# Designing a minibinder for a SAM-dependent methyltransferase

The target was a SAM-dependent methyltransferase from Alphaproteobacteria.

Target sequence: MLFDINRVKENKIRSRETRSRHFLLKRVFSDLENRILELTVPWEYGLIEGCRKNDLEELSKDDRIIIAEFKHVPAENKRVDLYANLMQMHWSNDPYSDFSEKVKLIKPKGQFFCCLFGAETLNELRDSFFKAEMELFGVTSPRISPLPEIRDVGNLAAKVGLNNSVVDRDIIKVGYKSIEDLFSDLKKMGETNAIIGRRKGLTTKKLIHKVEKFYFKNHSDRKLGENVTSIRATFEVIFLYGTK

Starting binder sequence: MTRRELDRLAADAADVRYLLRRFGSVPAGAFVSDDDDVTSERHFYQVNGNPPLPTEEQVRAALAEFRAARRRR

Predicted complex (target, then binder):
Amino acid sequence: MLFDINRVKENKIRSRETRSRHFLLKRVFSDLENRILELTVPWEYGLIEGCRKNDLEELSKDDRIIIAEFKHVPAENKRVDLYANLMQMHWSNDPYSDFSEKVKLIKPKGQFFCCLFGAETLNELRDSFFKAEMELFGVTSPRISPLPEIRDVGNLAAKVGLNNSVVDRDIIKVGYKSIEDLFSDLKKMGETNAIIGRRKGLTTKKLIHKVEKFYFKNHSDRKLGENVTSIRATFEVIFLYGTK
Amino acid sequence: MTRRELDRLAADAADVRYLLRRFGSVPAGAFVSDDDDVTSERHFYQVNGNPPLPTEEQVRAALAEFRAARRRR
Repeated sequence: MLFDINRVKENKIRSRETRSRHFLLKRVFSDLENRILELTVPWEYGLIEGCRKNDLEELSKDDRIIIAEFKHVPAENKRVDLYANLMQMHWSNDPYSDFSEKVKLIKPKGQFFCCLFGAETLNELRDSFFKAEMELFGVTSPRISPLPEIRDVGNLAAKVGLNNSVVDRDIIKVGYKSIEDLFSDLKKMGETNAIIGRRKGLTTKKLIHKVEKFYFKNHSDRKLGENVTSIRATFEVIFLYGTK
Repeated sequence: MTRRELDRLAADAADVRYLLRRFGSVPAGAFVSDDDDVTSERHFYQVNGNPPLPTEEQVRAALAEFRAARRRR
């Protein structure tokens, strides 16, 4: 089991307020909301999982949509013709089963949306931990959770019976002045247990300082002639659309 | 159609997302935007085989329809 689902939920609950205000998540929630608002095919009943009602400015006002922060257990035999899942599927222990479960909620010809973090997320931090641990200990243990590749998300959509599936991604690079600022930001998003998994070795100040040294050496970015040195962190947000 | 033709016709990422959903394919390429501390690159992929790229005429018609629908909201 890659993820302790109860622990991931608890962390997101503790981070509720900072998560809802976080610029990256606001961007992602707005992006998915706009994709739904851009639909030209009518729909009658919707379910959105993975955000709070007030995280969606326009859809929160739509009486046709149920918005559930985590999982919504529908009334017996109730199916929807619009389903969206926001930022939950990257911490699934069985993606095929979890996607299949959601597709079963959808009426024939119903529309499916999903967004999740993909495999390019935090590649710089993963690289920096690898190098620091190799230098200090001669061995490494994975610190960044395995996240899905965009190709695998597309293949999964086909396997679970979605038709006319398309994927796109938003590669968002964010500048930080220090690795501590990056960690603080991940905590504010409530994503530390989903993206940075359980630690398998000691995390000391010595290790973190070494990680930051490699990070600045190999992944610093001085775009646009800036005098201030910063490190860049990559967030890959994968968006999947398909129909039943 | 070509990527250059797409760039001339599409005003923003919403246009490209619509075309991808409508036709299942768009010309390859990234859309880049920068803010002070954030850069964004969008990449669009085909999943259901290799449907043919739409023609310029098909794209013009689809975008006109899409933009009209957006104005009505």

All structures here were computer models of the binder with its target, and all outcomes were predictions from those models rather than measurements.

## 1. E41K and F66M

Together, the binder changes E41K and F66M were predicted to diminish binding. One reversed a charge on the second strand, and the other replaced an aromatic ring in the third helix with a flexible chain. Neither the starting design nor this variant could be placed reliably on the target, so no contacts explained the result. The starting design remained the baseline, the sequence to beat.

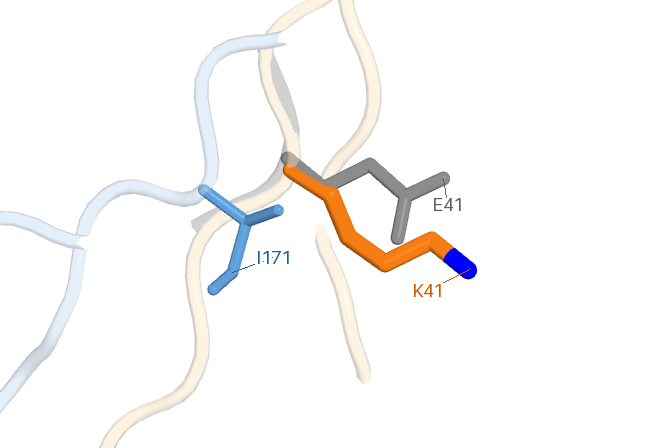
E41K is shown near target I171, with the old side chain in gray, the new one in orange and target residues in blue. The close-ups each come from a single predicted structure, whose polar contacts are dashed; the text follows the consensus of the predictions, so the two can differ.

## 2. V38F

V38F, on the binder's second strand, was predicted to boost binding. The model now settled into a defined arrangement, with the new ring resting against target F23, R27, I172 and V174. These residues offered a largely nonpolar surface between a helix and a strand, and phenylalanine probably reached across it in a way that valine could not. This variant became the baseline.

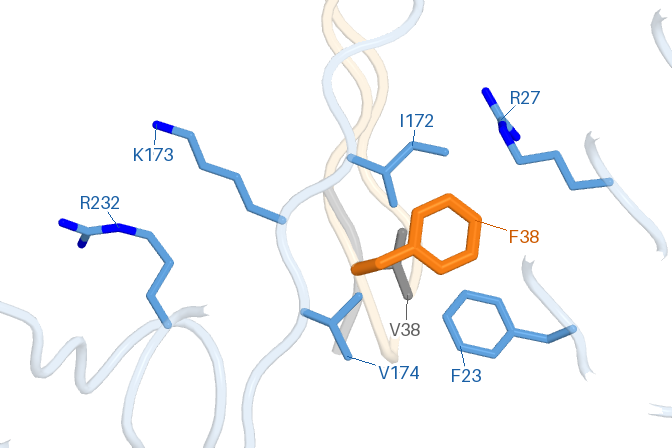
V38F is shown with target F23, R27, I172 and V174.

## 3. F38L

Changing the same position again, with F38L, was predicted to destabilize the complex. The ring's contacts with target F23, R27, I172 and V174 gave way to an uncertain placement of the whole binder. Leucine is also hydrophobic, so the site appeared to need the size or flat shape of the ring as well. F38 stayed.

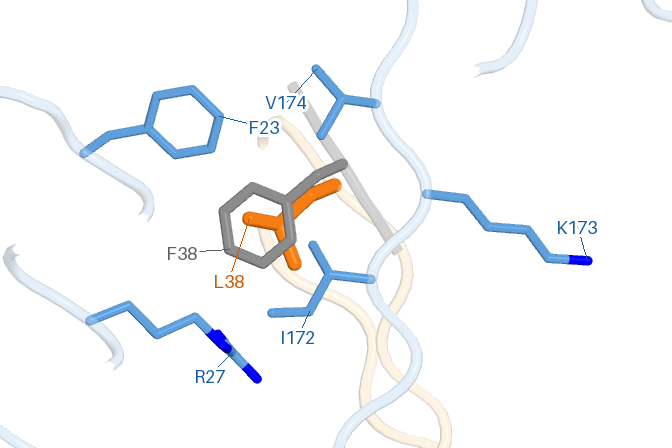
F38L is shown with target F23, R27, I172 and V174.

## 4. R17K

R17K, in the binder's second helix, was predicted to diminish binding sharply. The arginine had formed salt bridges with target D31 and E38 while lying against the like-charged R35. With lysine, the model found no dependable binding arrangement. Lysine may have kept the repulsion from R35 while lacking the broad, forked tip that let arginine engage both acids. The change was discarded.

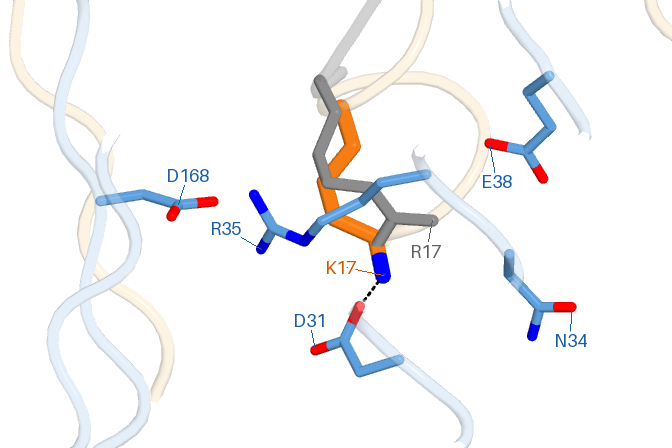
R17K is shown with target D31, R35 and E38.

## 5. R42K and H43Q

The neighboring strand changes R42K and H43Q were predicted to stabilize the complex. Like the arginine before it, binder K42 formed salt bridges with target D31 and D170 and sat near target R27, but it was no longer close to target R35. Binder Q43 preserved the histidine's contacts with target R169, including the hydrogen bond between their backbones. Farther along, binder V47 lost its contacts with target S165 and V166.

Reduced charge repulsion could have helped, although this variant could not separate the effects of the two changes. Both entered the baseline.

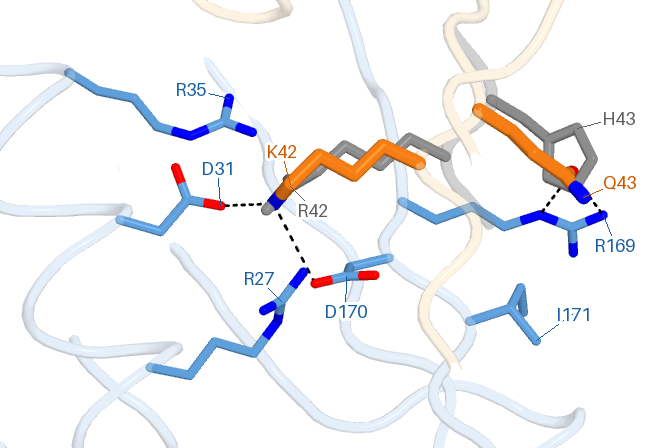
R42K and H43Q are shown with target R27, D31, R35, R169 and D170.

## 6. R17V and S33Q

Combining R17V with S33Q was predicted to boost binding. Binder V17 gave up the salt bridges to target D31 and E38 but still lay against target R35, now without a competing positive charge. On the binder's first strand, S33 had only grazed target R27, whereas the longer glutamine hydrogen-bonded to it.

Elsewhere, binder R21 gained contact with target L39, binder R70 paired with target E38, and binder K42 lost its salt bridge to target D170. Either change could have driven the improvement, and both were carried forward.

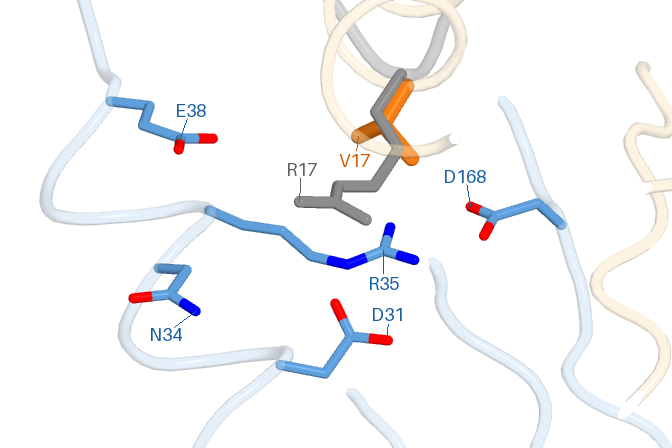
R17V is shown with target D31, R35 and E38.

## 7. V47Q

A large loss of binding was predicted for V47Q, in the loop after the binder's second strand. Valine had rested against target G154, but with glutamine the binder's position became uncertain. A longer, polar side chain may have fitted poorly or altered the loop, though so small a contact did not readily explain so large an effect. The baseline kept V47.

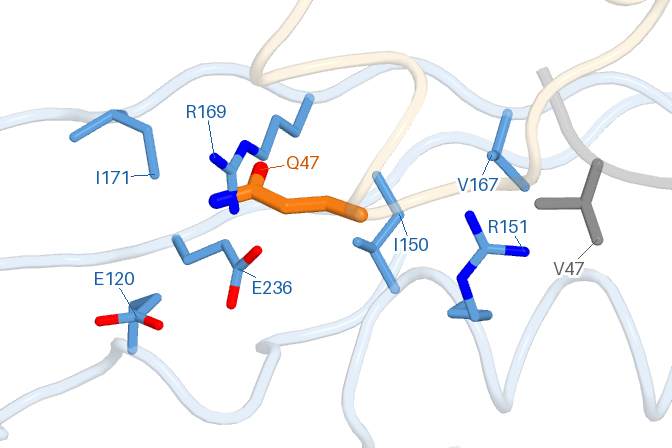
V47Q is overlaid on the baseline's pose, with target I150, R151, V167 and R169.

## 8. R21V

R21V, in the binder's second helix, was predicted to destabilize the complex greatly. Arginine had touched both L39 and Y241 of the target, while valine reached only Y241. Binder R70 also lost its salt bridge to target E38, although binder K42 regained one to target D170. Arginine's long carbon chain can serve as a packing surface, and its reach probably mattered here. R21 was retained.

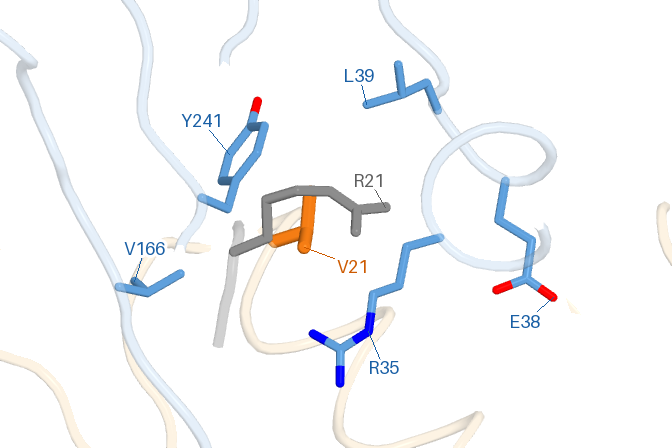
R21V is shown with target E38, L39 and Y241.

## 9. F38V

Restoring the original valine with F38V was predicted to diminish binding steeply. It still touched target F23 but no longer met R27, I172 or V174, and binder R21 lost contact with target L39. Gains elsewhere, including a backbone hydrogen bond from binder D37 to target G175 and a salt bridge from binder K42 to target D170, did not compensate. The ring evidently remained an anchor even in the improved design, and it was kept.

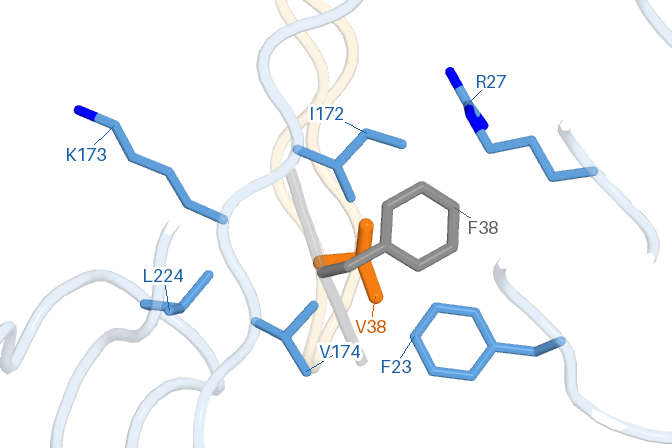
F38V is shown with target F23, R27, I172 and V174.

## 10. F66H

For F66H, in the binder's third helix, the prediction was a less stable complex. Both rings lay against target E38, so the contacts did not explain the difference. The smaller, more polar histidine may have packed less well against the target or within the binder itself. The baseline was unchanged.

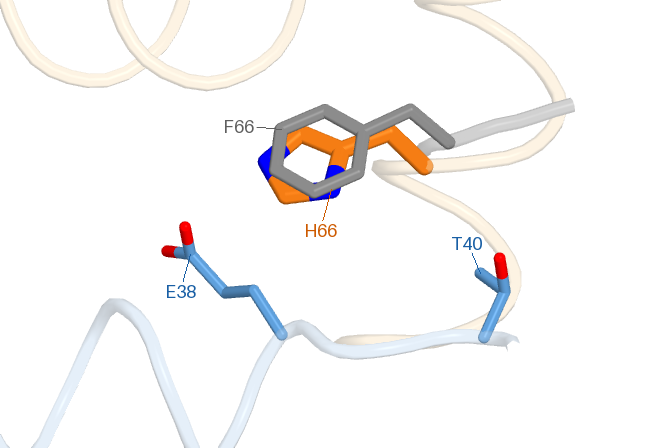
F66H is shown with target E38 and T40.

## 11. R70K

R70K, one helical turn farther on, was predicted to boost binding. Lysine maintained the salt bridge that arginine had made with target E38. Its more compact charged tip may have suited the geometry, but the contacts revealed no clear cause. This variant became the baseline.

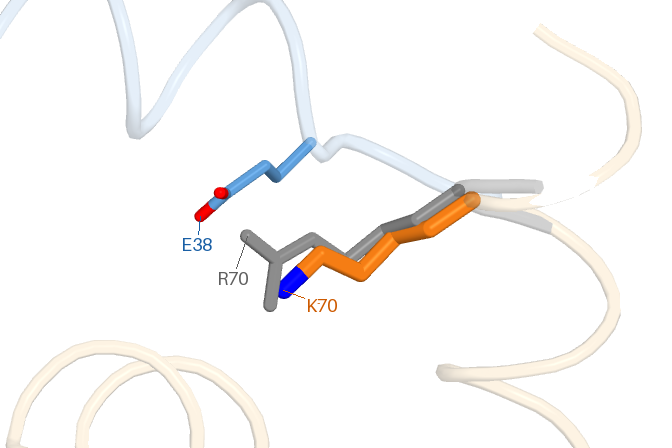
R70K is shown with target E38.

## 12. V17R

The reversion V17R was predicted to destabilize the complex. Arginine recovered its salt bridges to target D31 and E38, along with its closeness to the positive R35. Binder R21 also paired with target E38, while binder K70 and R73 lost their salt bridge and packing with it, respectively.

The new salt bridges thus seemed to come at the price of repulsion and displaced contacts. By isolating position 17, this result suggested that valine had contributed to the gain in variant 6. V17 stayed.

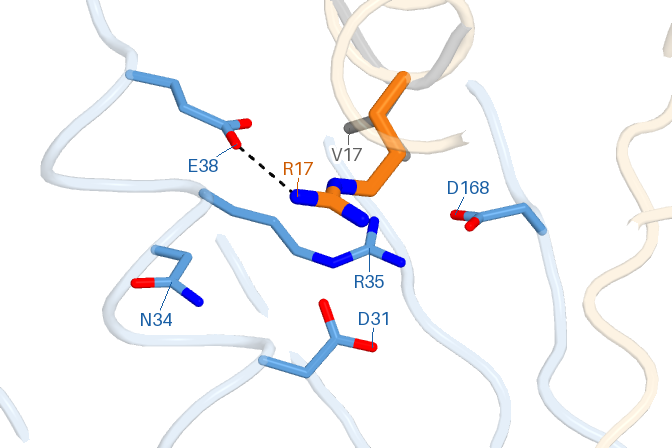
V17R is shown with target D31, R35 and E38.

## 13. V47Q

Applied to the updated baseline, V47Q was again predicted to diminish binding severely. This time the binder's valine had only brushed target V167, yet replacing it still left the complex without a well-defined arrangement. A role in shaping the binder's loop would fit both results, though that remained an inference. The change was dropped.

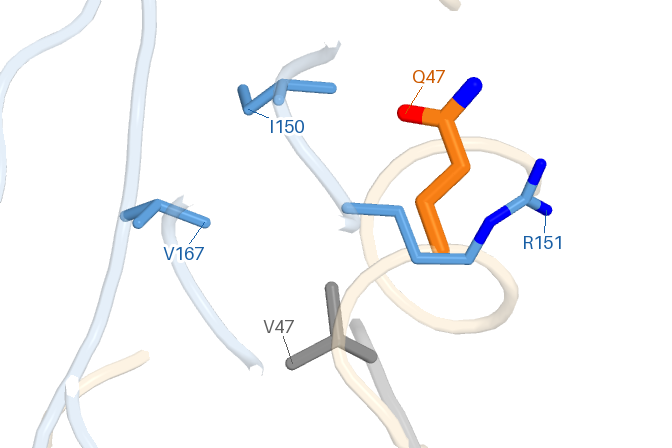
V47Q is overlaid on the baseline's pose, with target I150, R151 and V167.

## 14. Q43H and V47Q

Pairing Q43H with V47Q was predicted to destabilize the complex greatly. In the baseline, binder Q43 had hydrogen-bonded to target R169 and V47 had lightly touched target V167, but the variant could not be positioned with confidence. Because V47Q alone had produced a similar result, little could be learned about the histidine. Neither change was kept.

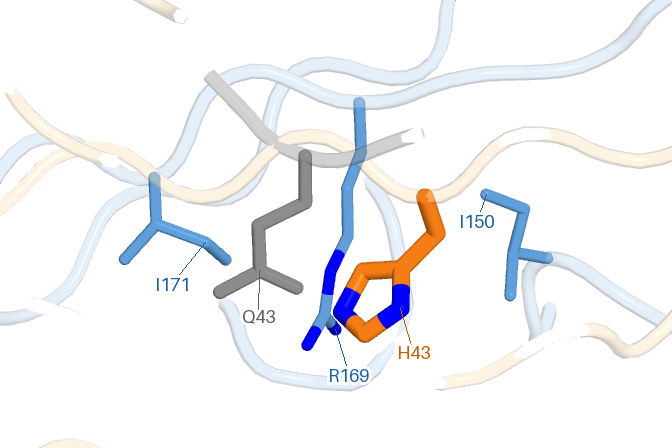
Q43H is shown with target I150, R169 and I171.

## 15. Q43H

On its own, Q43H was predicted to diminish binding. Histidine made the same kinds of contact with target R169 as glutamine, and binder K42 even regained its salt bridge to target D170. The contacts therefore did not account for the decline, although flexible glutamine may have fitted beside R169 more comfortably than a rigid ring. The result suggested that Q43 had helped in variant 5, and it remained in the baseline.

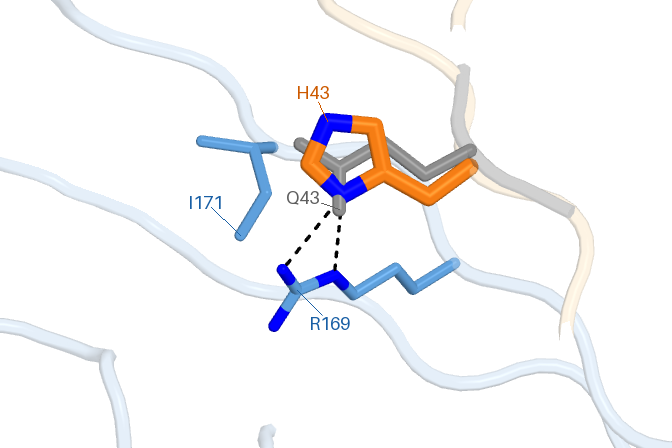
Q43H is shown with target R169 and I171.

## 16. V17R and Q43H

The double reversion V17R and Q43H was predicted to diminish binding greatly. Binder R17 again paired with target D31 and E38 beside the like-charged R35, and binder H43 maintained the contacts with target R169. Binder K70 lost its salt bridge to target E38, while binder K42 gained one to target D170 and binder Y45 met target V167. Each change had been unfavorable alone, and their costs appeared to accumulate. Both were discarded.

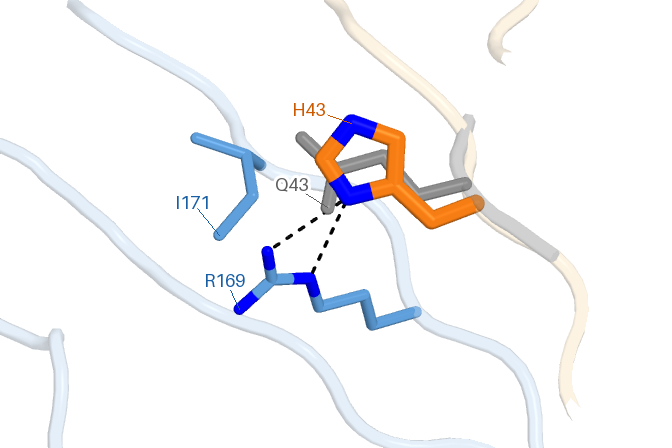
Q43H is shown with target R169 and I171.

## The final design

The best design was variant 11, which carried R17V, S33Q, V38F, R42K, H43Q and R70K. It had a confidently modeled interface and was predicted to bind far better than the starting design.

Final binder sequence: MTRRELDRLAADAADVVYLLRRFGSVPAGAFVQDDDDFTSEKQFYQVNGNPPLPTEEQVRAALAEFRAAKRRR

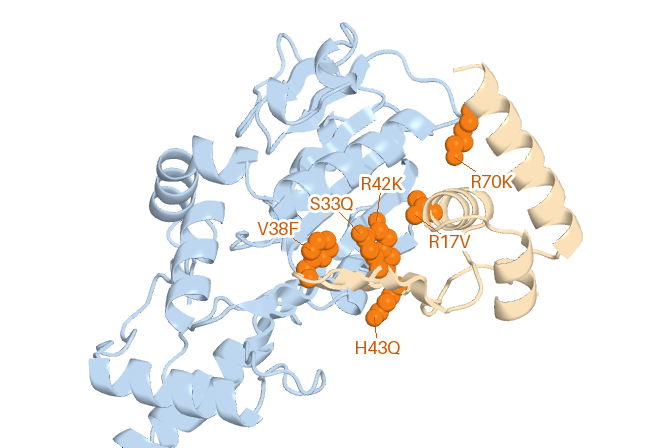
The final complex is shown with the target in pale blue, the binder in pale orange and the side chains that differ from the start as orange spheres.

## What the predictions favored for this target

The favored design paired its second strand with a target strand, through backbone hydrogen bonds from binder T39, E41 and Q43 to target K173, I171 and R169, respectively. At one end, position 38 needed a large aromatic side chain to cover target F23, R27, I172 and V174. At the other, glutamine was preferred to histidine at position 43, and binder F44 and Y45 extended the interface over target D168, R169 and I150. Binder Q33 hydrogen-bonded to target R27 and binder K42 paired with target D31, although neither change was tested alone.

On the binder's helices, the predictions favored small, uncharged valine at position 17 beside target R35, and long arginine at position 21 to reach target L39 and Y241. Next to target E38, they preferred phenylalanine at binder position 66 and lysine at position 70.

The models argued against smaller aliphatic residues at binder position 38, a short side chain at 21, a positive charge at 17, histidine at 66 and glutamine in place of the loop's V47. Extra salt bridges did not guarantee better predicted binding, particularly when they brought like charges together or displaced other contacts.